Biochemist: The target is a bacterial restriction alleviation protein of the Lar family: MKKIKCISPDETFFIYKTAFSGYVCPVCGEAGLKERPYDDDGSPSFEMCTCGFEFGFDDSPLASKEAVNGIKENWKRWRVKVIEEAATNRESLKQLEANLRNINIRLAFDLIPVEIEKDEQDGTGQRR

The starting nanobody, numbered sequentially along its chain, is: EVQLVESGGGLVQAGGSLRLSCAASGFTFSSGNTTWYRQAPGKEREWVAAIGTRGKTNYADSVKGRFTISRDNSKNTVYLQMNSLKPEDTAVYYCNVFGYSKTGPPFDYWGQGTQVTVSS

Predicted complex (target, then binder):
């Protein structure tokens, strides 16, 4: 996965790209977005991921009552909903866990999403 | 030039219905969120409902189940269907479009508003 930096006026964040399947959803890790979800300046695509998150809508307090300030915070809040829905079905949860690894996220024992640290992700013990 | 024109406001008894329209002209894109706001005298402007470019909708708790936002792309018009109206819905209703363009600043267009008055 290629990590891409985006710098908006109020926030710096990262998105992920694959060479063959396109862009990765920064919410759920699904590798199949048709468009780049955010430009280098943070401008959204307005594409909707299969997880239901629409870039430019669900991260905008002007458009969504549940949205808060901060793009990454809106991703985290939506991800909780995605996890809760997936947890009702074992195969859905396994698929979501696999997708979340695309964005360096794992589910802890209580299904709380945590970022994968370098040493935890690299089981060989190599340092970067 | 972009213009947004609201219409469909008026006087209605409590429990009645109105359908507001927001007709857009002068732009060549559909890459913006359309939002209805309302403002009663002496109060701050209140977010009511929004529709995204892909048709996703969201509503304020005070109007959920009573109001429906929709879009007809062939008429370049967004609607707010208001049912089971209450006196507290009395306000001037404004249509807003916020979006992005490749070559300029973000769009932030507002209509002039349409009055809705709900009598008890």
């Amino acid at each position: 996965m290629k990590k891409i930096k985006c710098i908006s006026p109020d926030e710096t964040f990262f998105i992920y790209k694959t060479a063959f399947s396109g862009y990765v959803c920064p919410v759920c890790g699904e590798a199949g977005l048709k468009e780049r979800p955010y430009d280098d300046d943070g401008s959204p695509s307005f594409e909707m991921c299969t997880c239901g998150f629409e870039f430019g809508f669900d991260d905008s307090p002007l458009a969504s009552k549940e949205a808060v300030n901060g793009i990454k915070e809106n991703w985290k809040r939506w991800r909780v909903k995605v996890i809760e829905e997936a947890a009702t079905n074992r195969e859905s949860l396994k698929q979501l866990e696999a997708n979340l690894r695309n964005i360096n996220i794992r589910l802890a024992f209580d299904l709380i999403p945590v970022e994968i640290e370098k040493d935890e992700q690299d089981g060989t013990g190599q340092r970067r | 030039e972009v213009q947004l024109v609201e219409s469909g406001g008026g006087l209605v008894q409590a429990g009645g219905s109105l359908r507001l329209s927001c007709a857009a002209s002068g732009f060549t894109f559909s890459s913006g969120n359309t939002t209805w706001y309302r403002q009663a005298p002496g109060k701050e402007r209140e977010w009511v409902a929004a529709i995204g470019t892909r048709g996703k909708t969201n509503y304020a708790d005070s109007v959920k189940g009573r109001f429906t936002i929709s879009r007809d792309n062939s008429k370049n018009t967004v609607y707010l269907q208001m049912n089971s109206l209450k006196p507290e819905d009395t306000a001037v209703y404004y249509c807003n479009v916020f979006g992005y363009s490749k070559t300029g600043p973000p769009f932030d267009y507002w209509g002039q508003g349409t009055q809705v008055t709900v009598s008890s």

Structural biologist: Every structure and outcome here is a prediction, with no measured affinity behind it.

Biochemist: The first round is Y59S, in the nanobody's CDR2. What does the tyrosine touch?

Structural biologist: It only grazes the target's K65. Predicted binding is essentially unchanged, and the working design keeps Y59. Serine is just as marginal a contact, so the ring probably contributes little here.

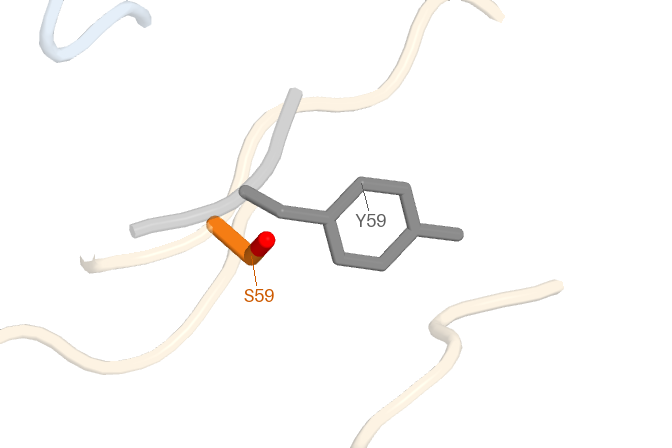
Y59S, with no target residue near enough to draw; close-ups show old side chains in gray, new ones in orange and target residues in blue. Each close-up shows one of several predicted models, with close polar atoms joined by dashes; the text counts only contacts that most of the models share.

Biochemist: What about T35V in CDR1 together with G52L in CDR2?

Structural biologist: T35 hydrogen-bonds to the backbone of the target's L62, while the nanobody's G52 lies at the fringe of the target's E54 and F57. The pair ranks far lower and is dropped. No reliable binding pose emerges. Valine removes a hydroxyl and leucine adds bulk, but this round cannot separate their effects.

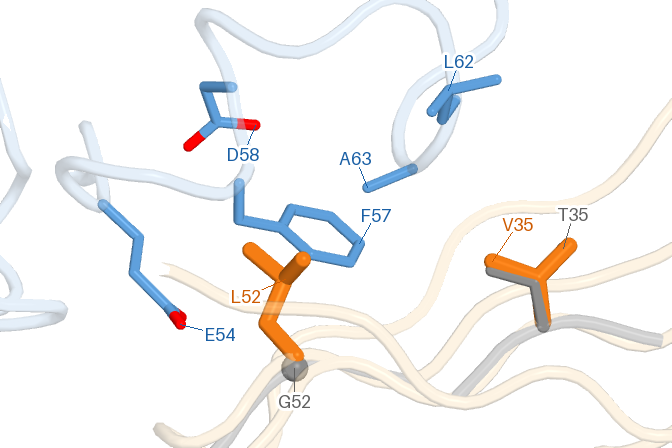
T35V and G52L overlaid on the working design's pose, with target residues E54, F57, D58, L62 and A63.

Biochemist: How does I51Y fare, also in CDR2?

Structural biologist: I51 has only a glancing contact with the target's F57. The variant ranks about level, so isoleucine stays. Tyrosine gets no better hold on F57, and the nanobody's Y100 loses its packing against the target's F46 without evident cost.

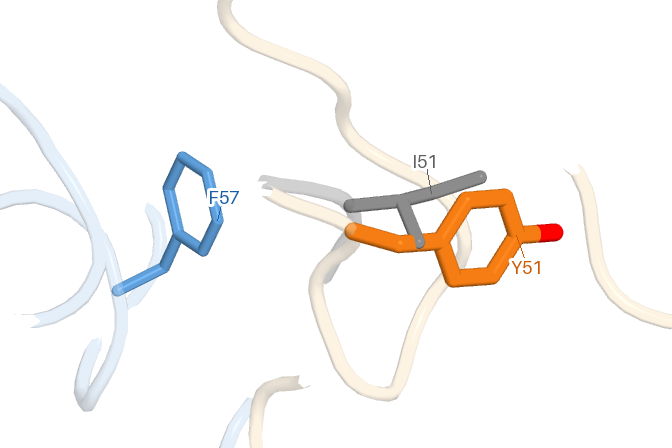
I51Y beside the target's F57.

Biochemist: Next is T35I, at the threonine that bonds to the target's L62 backbone.

Structural biologist: Predicted affinity rises, and I35 enters the working design. Isoleucine packs against L62 in place of the hydrogen bond, while the nanobody's R54 loses a salt bridge to the target's E35. Covering an exposed leucine with a nonpolar side chain is plausibly worth more than those polar contacts.

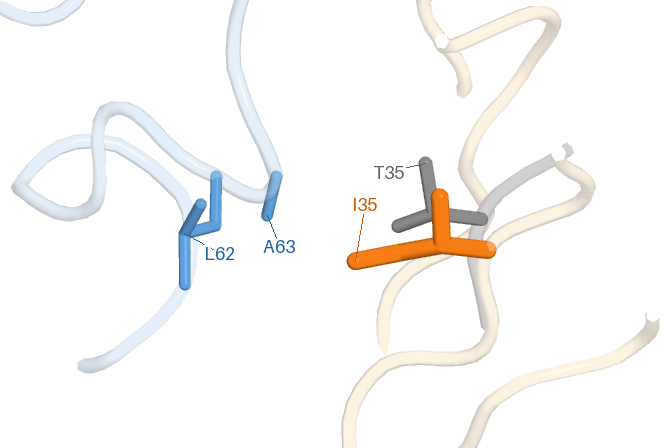
T35I with the target's L62 and A63.

Biochemist: What happens with N33E in CDR1 plus G52D?

Structural biologist: N33 hydrogen-bonds to the backbone of the target's G56 and rests on A63; the nanobody's G52 still skims the target's E54 and F57. This variant falls far behind in the prediction and is discarded. Its placement is too uncertain to read contacts from. Added negative charge near the target's acidic E54 and D58 could be responsible, as could crowding or the loss of the asparagine's bond.

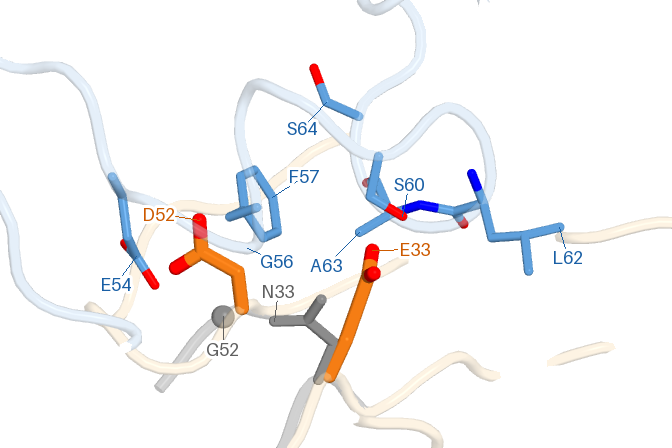
N33E and G52D overlaid on the working design's pose, with target residues including E54, G56, F57 and A63.

Biochemist: And G32I, in CDR1?

Structural biologist: That glycine hardly reaches the target's F46. The substitution underperforms in silico, so G32 remains. Isoleucine makes no more of F46, although the nanobody's neighbouring S31 now packs against it. The contacts don't explain the decline; perhaps the loop prefers glycine's flexibility.

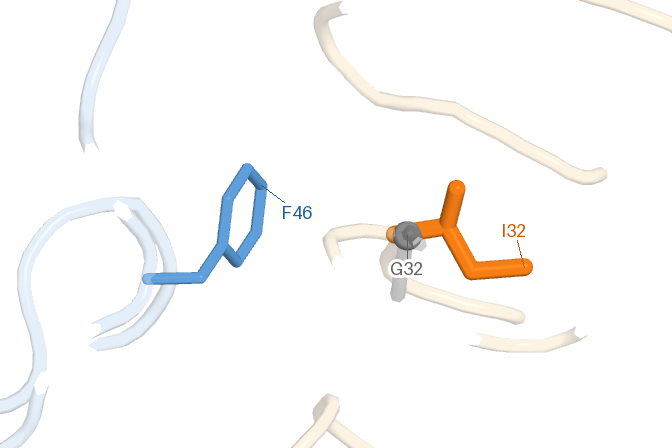
G32I near the target's F46.

Biochemist: Back in CDR2, what does N58S do?

Structural biologist: In the working design, N58 hydrogen-bonds to the target's S64 and E66. Serine comes out ahead in the prediction and is carried forward. It packs against the target's F57 and hydrogen-bonds to the backbone of K65. A shorter polar side chain may let the nanobody settle more snugly against this target loop.

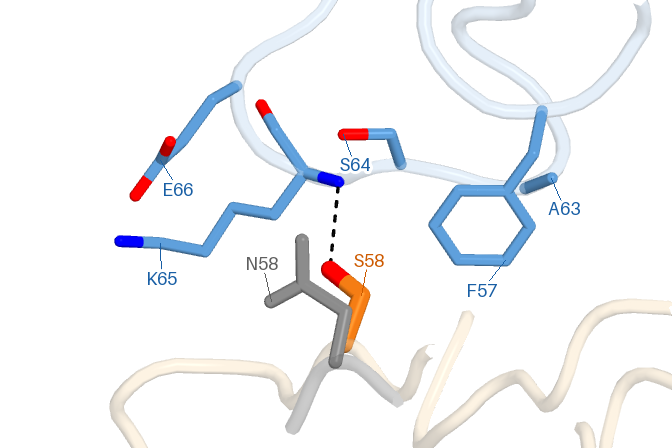
N58S with the target's F57, A63, S64, K65 and E66.

Biochemist: Now G32Q is combined with A50R, in CDR2.

Structural biologist: G32 is at the edge of the target's F46, and A50 sits against the target's A63. Predicted binding is sharply reduced, and neither substitution is kept. The model finds no convincing complex. A long, charged arginine may not fit where two alanines meet, but the change at G32 could also contribute.

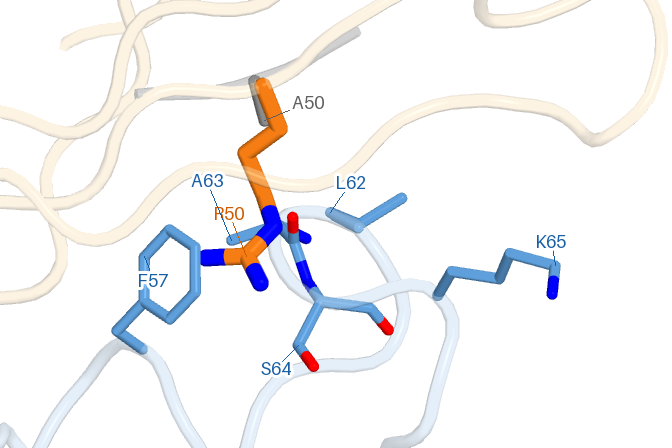
A50R overlaid on the working design's pose, with the target's F57, L62, A63, S64 and K65.

Biochemist: What about G52A alone, which adds just a methyl group?

Structural biologist: The glycine makes only faint contact with the target's E54 and F57. Yet alanine ranks far lower, with no trustworthy pose, so G52 stays. This position probably has no room for a side chain, or needs a backbone conformation that glycine adopts most easily. That could also account for the earlier pairs containing G52L and G52D.

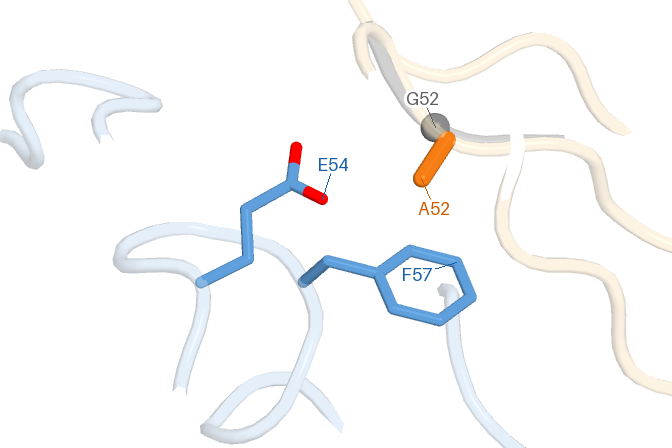
G52A beside the target's E54 and F57.

Biochemist: How do G32F and the CDR2 substitution R54D do together?

Structural biologist: G32 is still peripheral to the target's F46, and the nanobody's R54 lies against the target's E54. Predicted affinity falls steeply, and the pair is set aside. No dependable pose is available to inspect. Aspartate would face the target's acidic E47 and E54, making repulsion plausible, though replacing G32 was already costly with isoleucine.

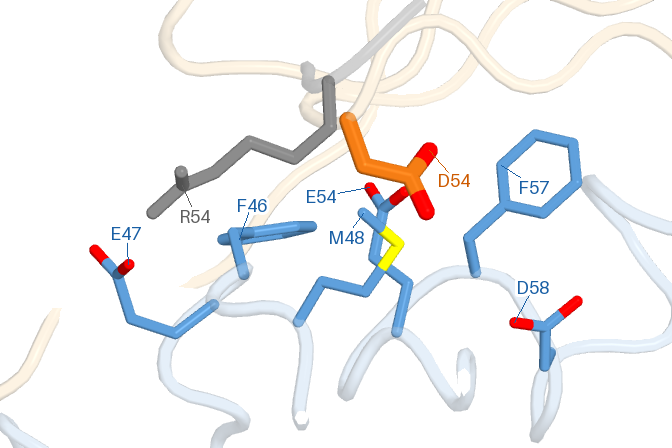
R54D overlaid on the working design's pose, with target residues including F46, E47, M48 and E54.

Biochemist: Then comes T53A in CDR2, with Y100N in CDR3.

Structural biologist: T53 packs on the target's F46 and hydrogen-bonds to its backbone and to E54. Y100 covers the target's S43, P44 and F46. The ranking holds about steady, and the working design stays as it is. Both new residues still pack on F46. A53 bonds to the target's E54 through its own backbone, and N100 bonds to the backbone of P44.

Elsewhere, the nanobody's N33 reaches F46, its R54 backbone bonds to the target's E54, and its K102 forms a salt bridge with the target's E35. These gains may offset what the hydroxyl and ring provided.

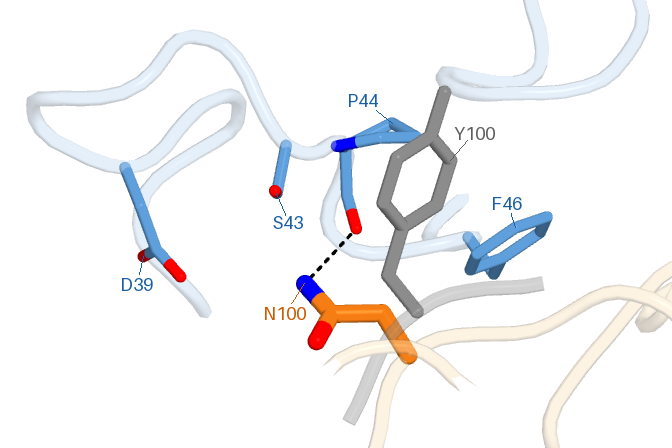
Y100N with the target's D39, S43, P44 and F46.

Biochemist: What of S31R in CDR1, paired with R54K?

Structural biologist: S31 just brushes the target's F46, while R54 leans on the target's E54. The pair outperforms the working design in silico, and both substitutions are adopted. R31 packs against F46. K54 lies along the target's E47, M48 and E54, making a salt bridge to E47 and a hydrogen bond from its own backbone to E54. Arginine's length may help cover the aromatic ring, and lysine seems well suited to the acidic strands, but neither can be credited alone.

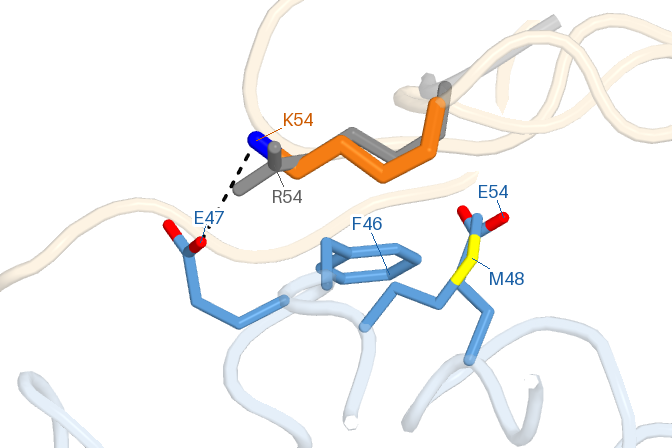
R54K with the target's F46, E47, M48 and E54.

Biochemist: How about I51F, at the isoleucine on the margin of the target's F57?

Structural biologist: Predicted binding is about the same, and I51 is retained. Like tyrosine, phenylalanine scarcely meets F57, suggesting that side chains here point away from the target.

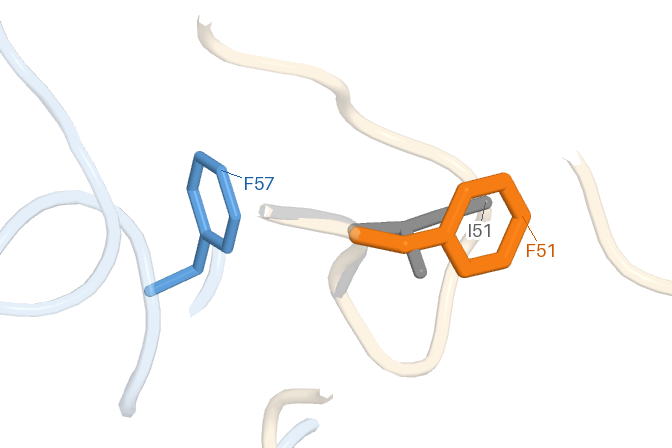
I51F near the target's F57.

Biochemist: What is the lysine doing before K56W, in CDR2?

Structural biologist: K56 forms a salt bridge with the target's D58, hydrogen-bonds to the backbone of the target's G52, and packs along E54, F57 and D58. Tryptophan ranks far lower and is rejected. The complex can no longer be placed with confidence. A rigid, neutral ring probably cannot replace a slender chain that delivers positive charge between acidic residues.

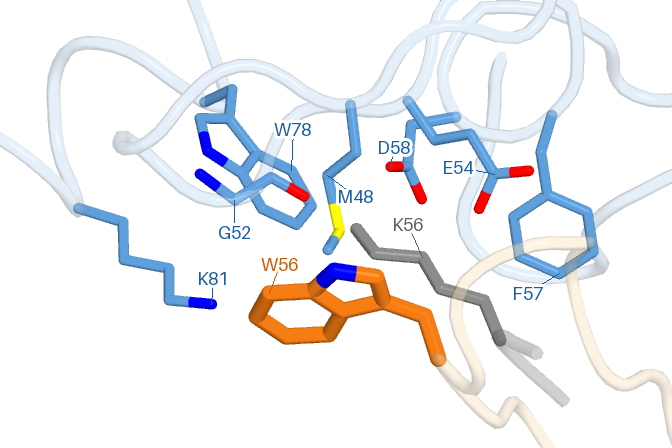
K56W with target residues including G52, E54, F57 and D58.

Biochemist: And S58Y?

Structural biologist: The nanobody's S58 nestles against the target's F57 and S64 and bonds to the K65 backbone. Tyrosine comes out behind in the prediction, so serine stays. The ring packs on the target's F57, S64, K65 and E66 and hydrogen-bonds to E66, while the nanobody's T53 gains bonds to the target's F46 backbone and E54. However, the K65 backbone bond is gone. As with asparagine, a larger residue may fit less well, even when it touches more.

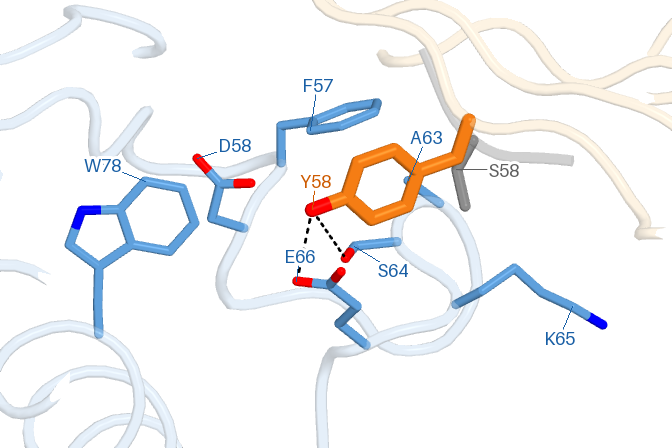
S58Y with target residues including F57, S64, K65 and E66.

Biochemist: What does G52Y do, at the nanobody glycine bordering the target's E54 and F57?

Structural biologist: Predicted binding is greatly reduced, and glycine remains. Again no credible pose appears, consistent with a position that cannot accommodate even alanine.

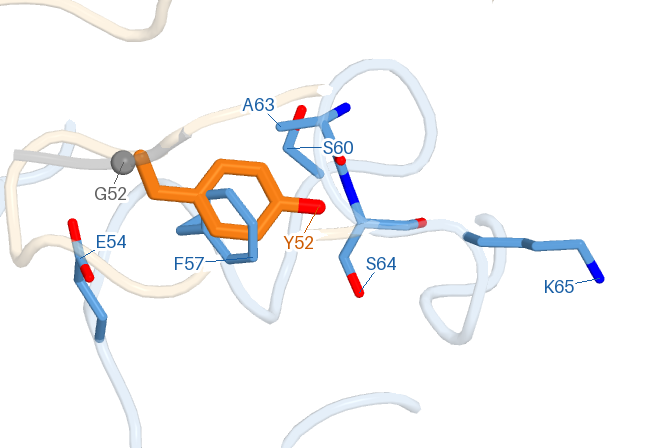
G52Y overlaid on the working design's pose, with target residues including E54, F57 and A63.

Biochemist: How does R31L fare alongside Y100I?

Structural biologist: Both original residues pack on the target's F46, and Y100 also covers S43 and P44. The pair underperforms badly in silico and is not kept. L31 only skims F46, and I100 holds S43 and P44 but lets go of F46. The nanobody's T53 gains a hydrogen bond to the target's E54. Uncovering F46 from both CDR1 and CDR3 is a likely cause, though the individual effects are unresolved.

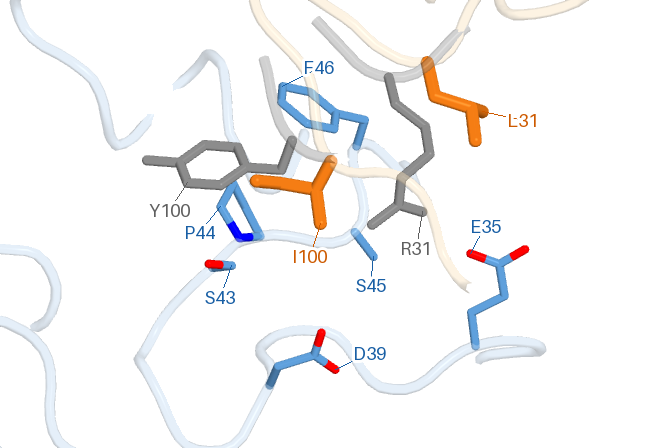
R31L and Y100I with target residues including S43, P44 and F46.

Biochemist: Which design is best overall?

Structural biologist: The one carrying S31R, T35I, R54K and N58S, which ranks far higher than the start and has a confidently predicted interface: EVQLVESGGGLVQAGGSLRLSCAASGFTFSRGNTIWYRQAPGKEREWVAAIGTKGKTSYADSVKGRFTISRDNSKNTVYLQMNSLKPEDTAVYYCNVFGYSKTGPPFDYWGQGTQVTVSS

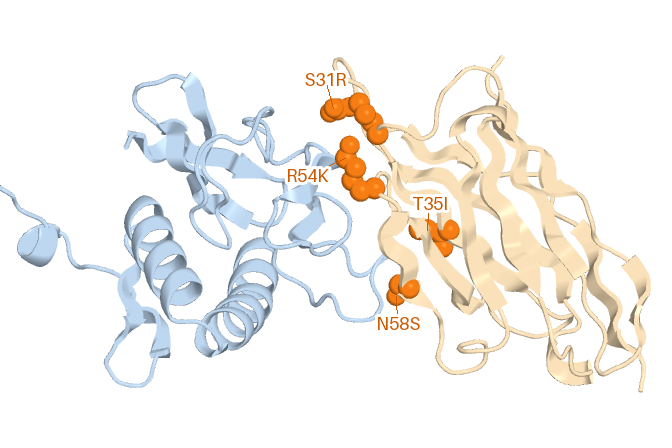
The whole final complex, with the target pale blue, the nanobody pale orange and side chains that differ from the start as orange spheres.

Biochemist: So what does this target want from a binder?

Structural biologist: The predictions favor covering its F46, here with the nanobody's R31, T53 and Y100. They favor positive side chains facing its acidic patch, with K54 toward the target's E47 and K56 toward its D58. Along the target's loop from L62 to K65, they favor nonpolar bulk at nanobody position 35 and a small polar residue at 58. The nanobody's N33, A50, W47 and D61 complete that side, with D61 forming a salt bridge to the target's K65, though none is varied alone.

Nanobody positions 51 and 59 tolerate the changes tried without gaining anything. The predictions argue against replacing its G52 or G32, and against large rings at 56 or 58. More tentatively, since the evidence comes from paired substitutions, avoid acids at 33 or 54, arginine at 50, and loosening the hold on the target's F46 from both sides at once.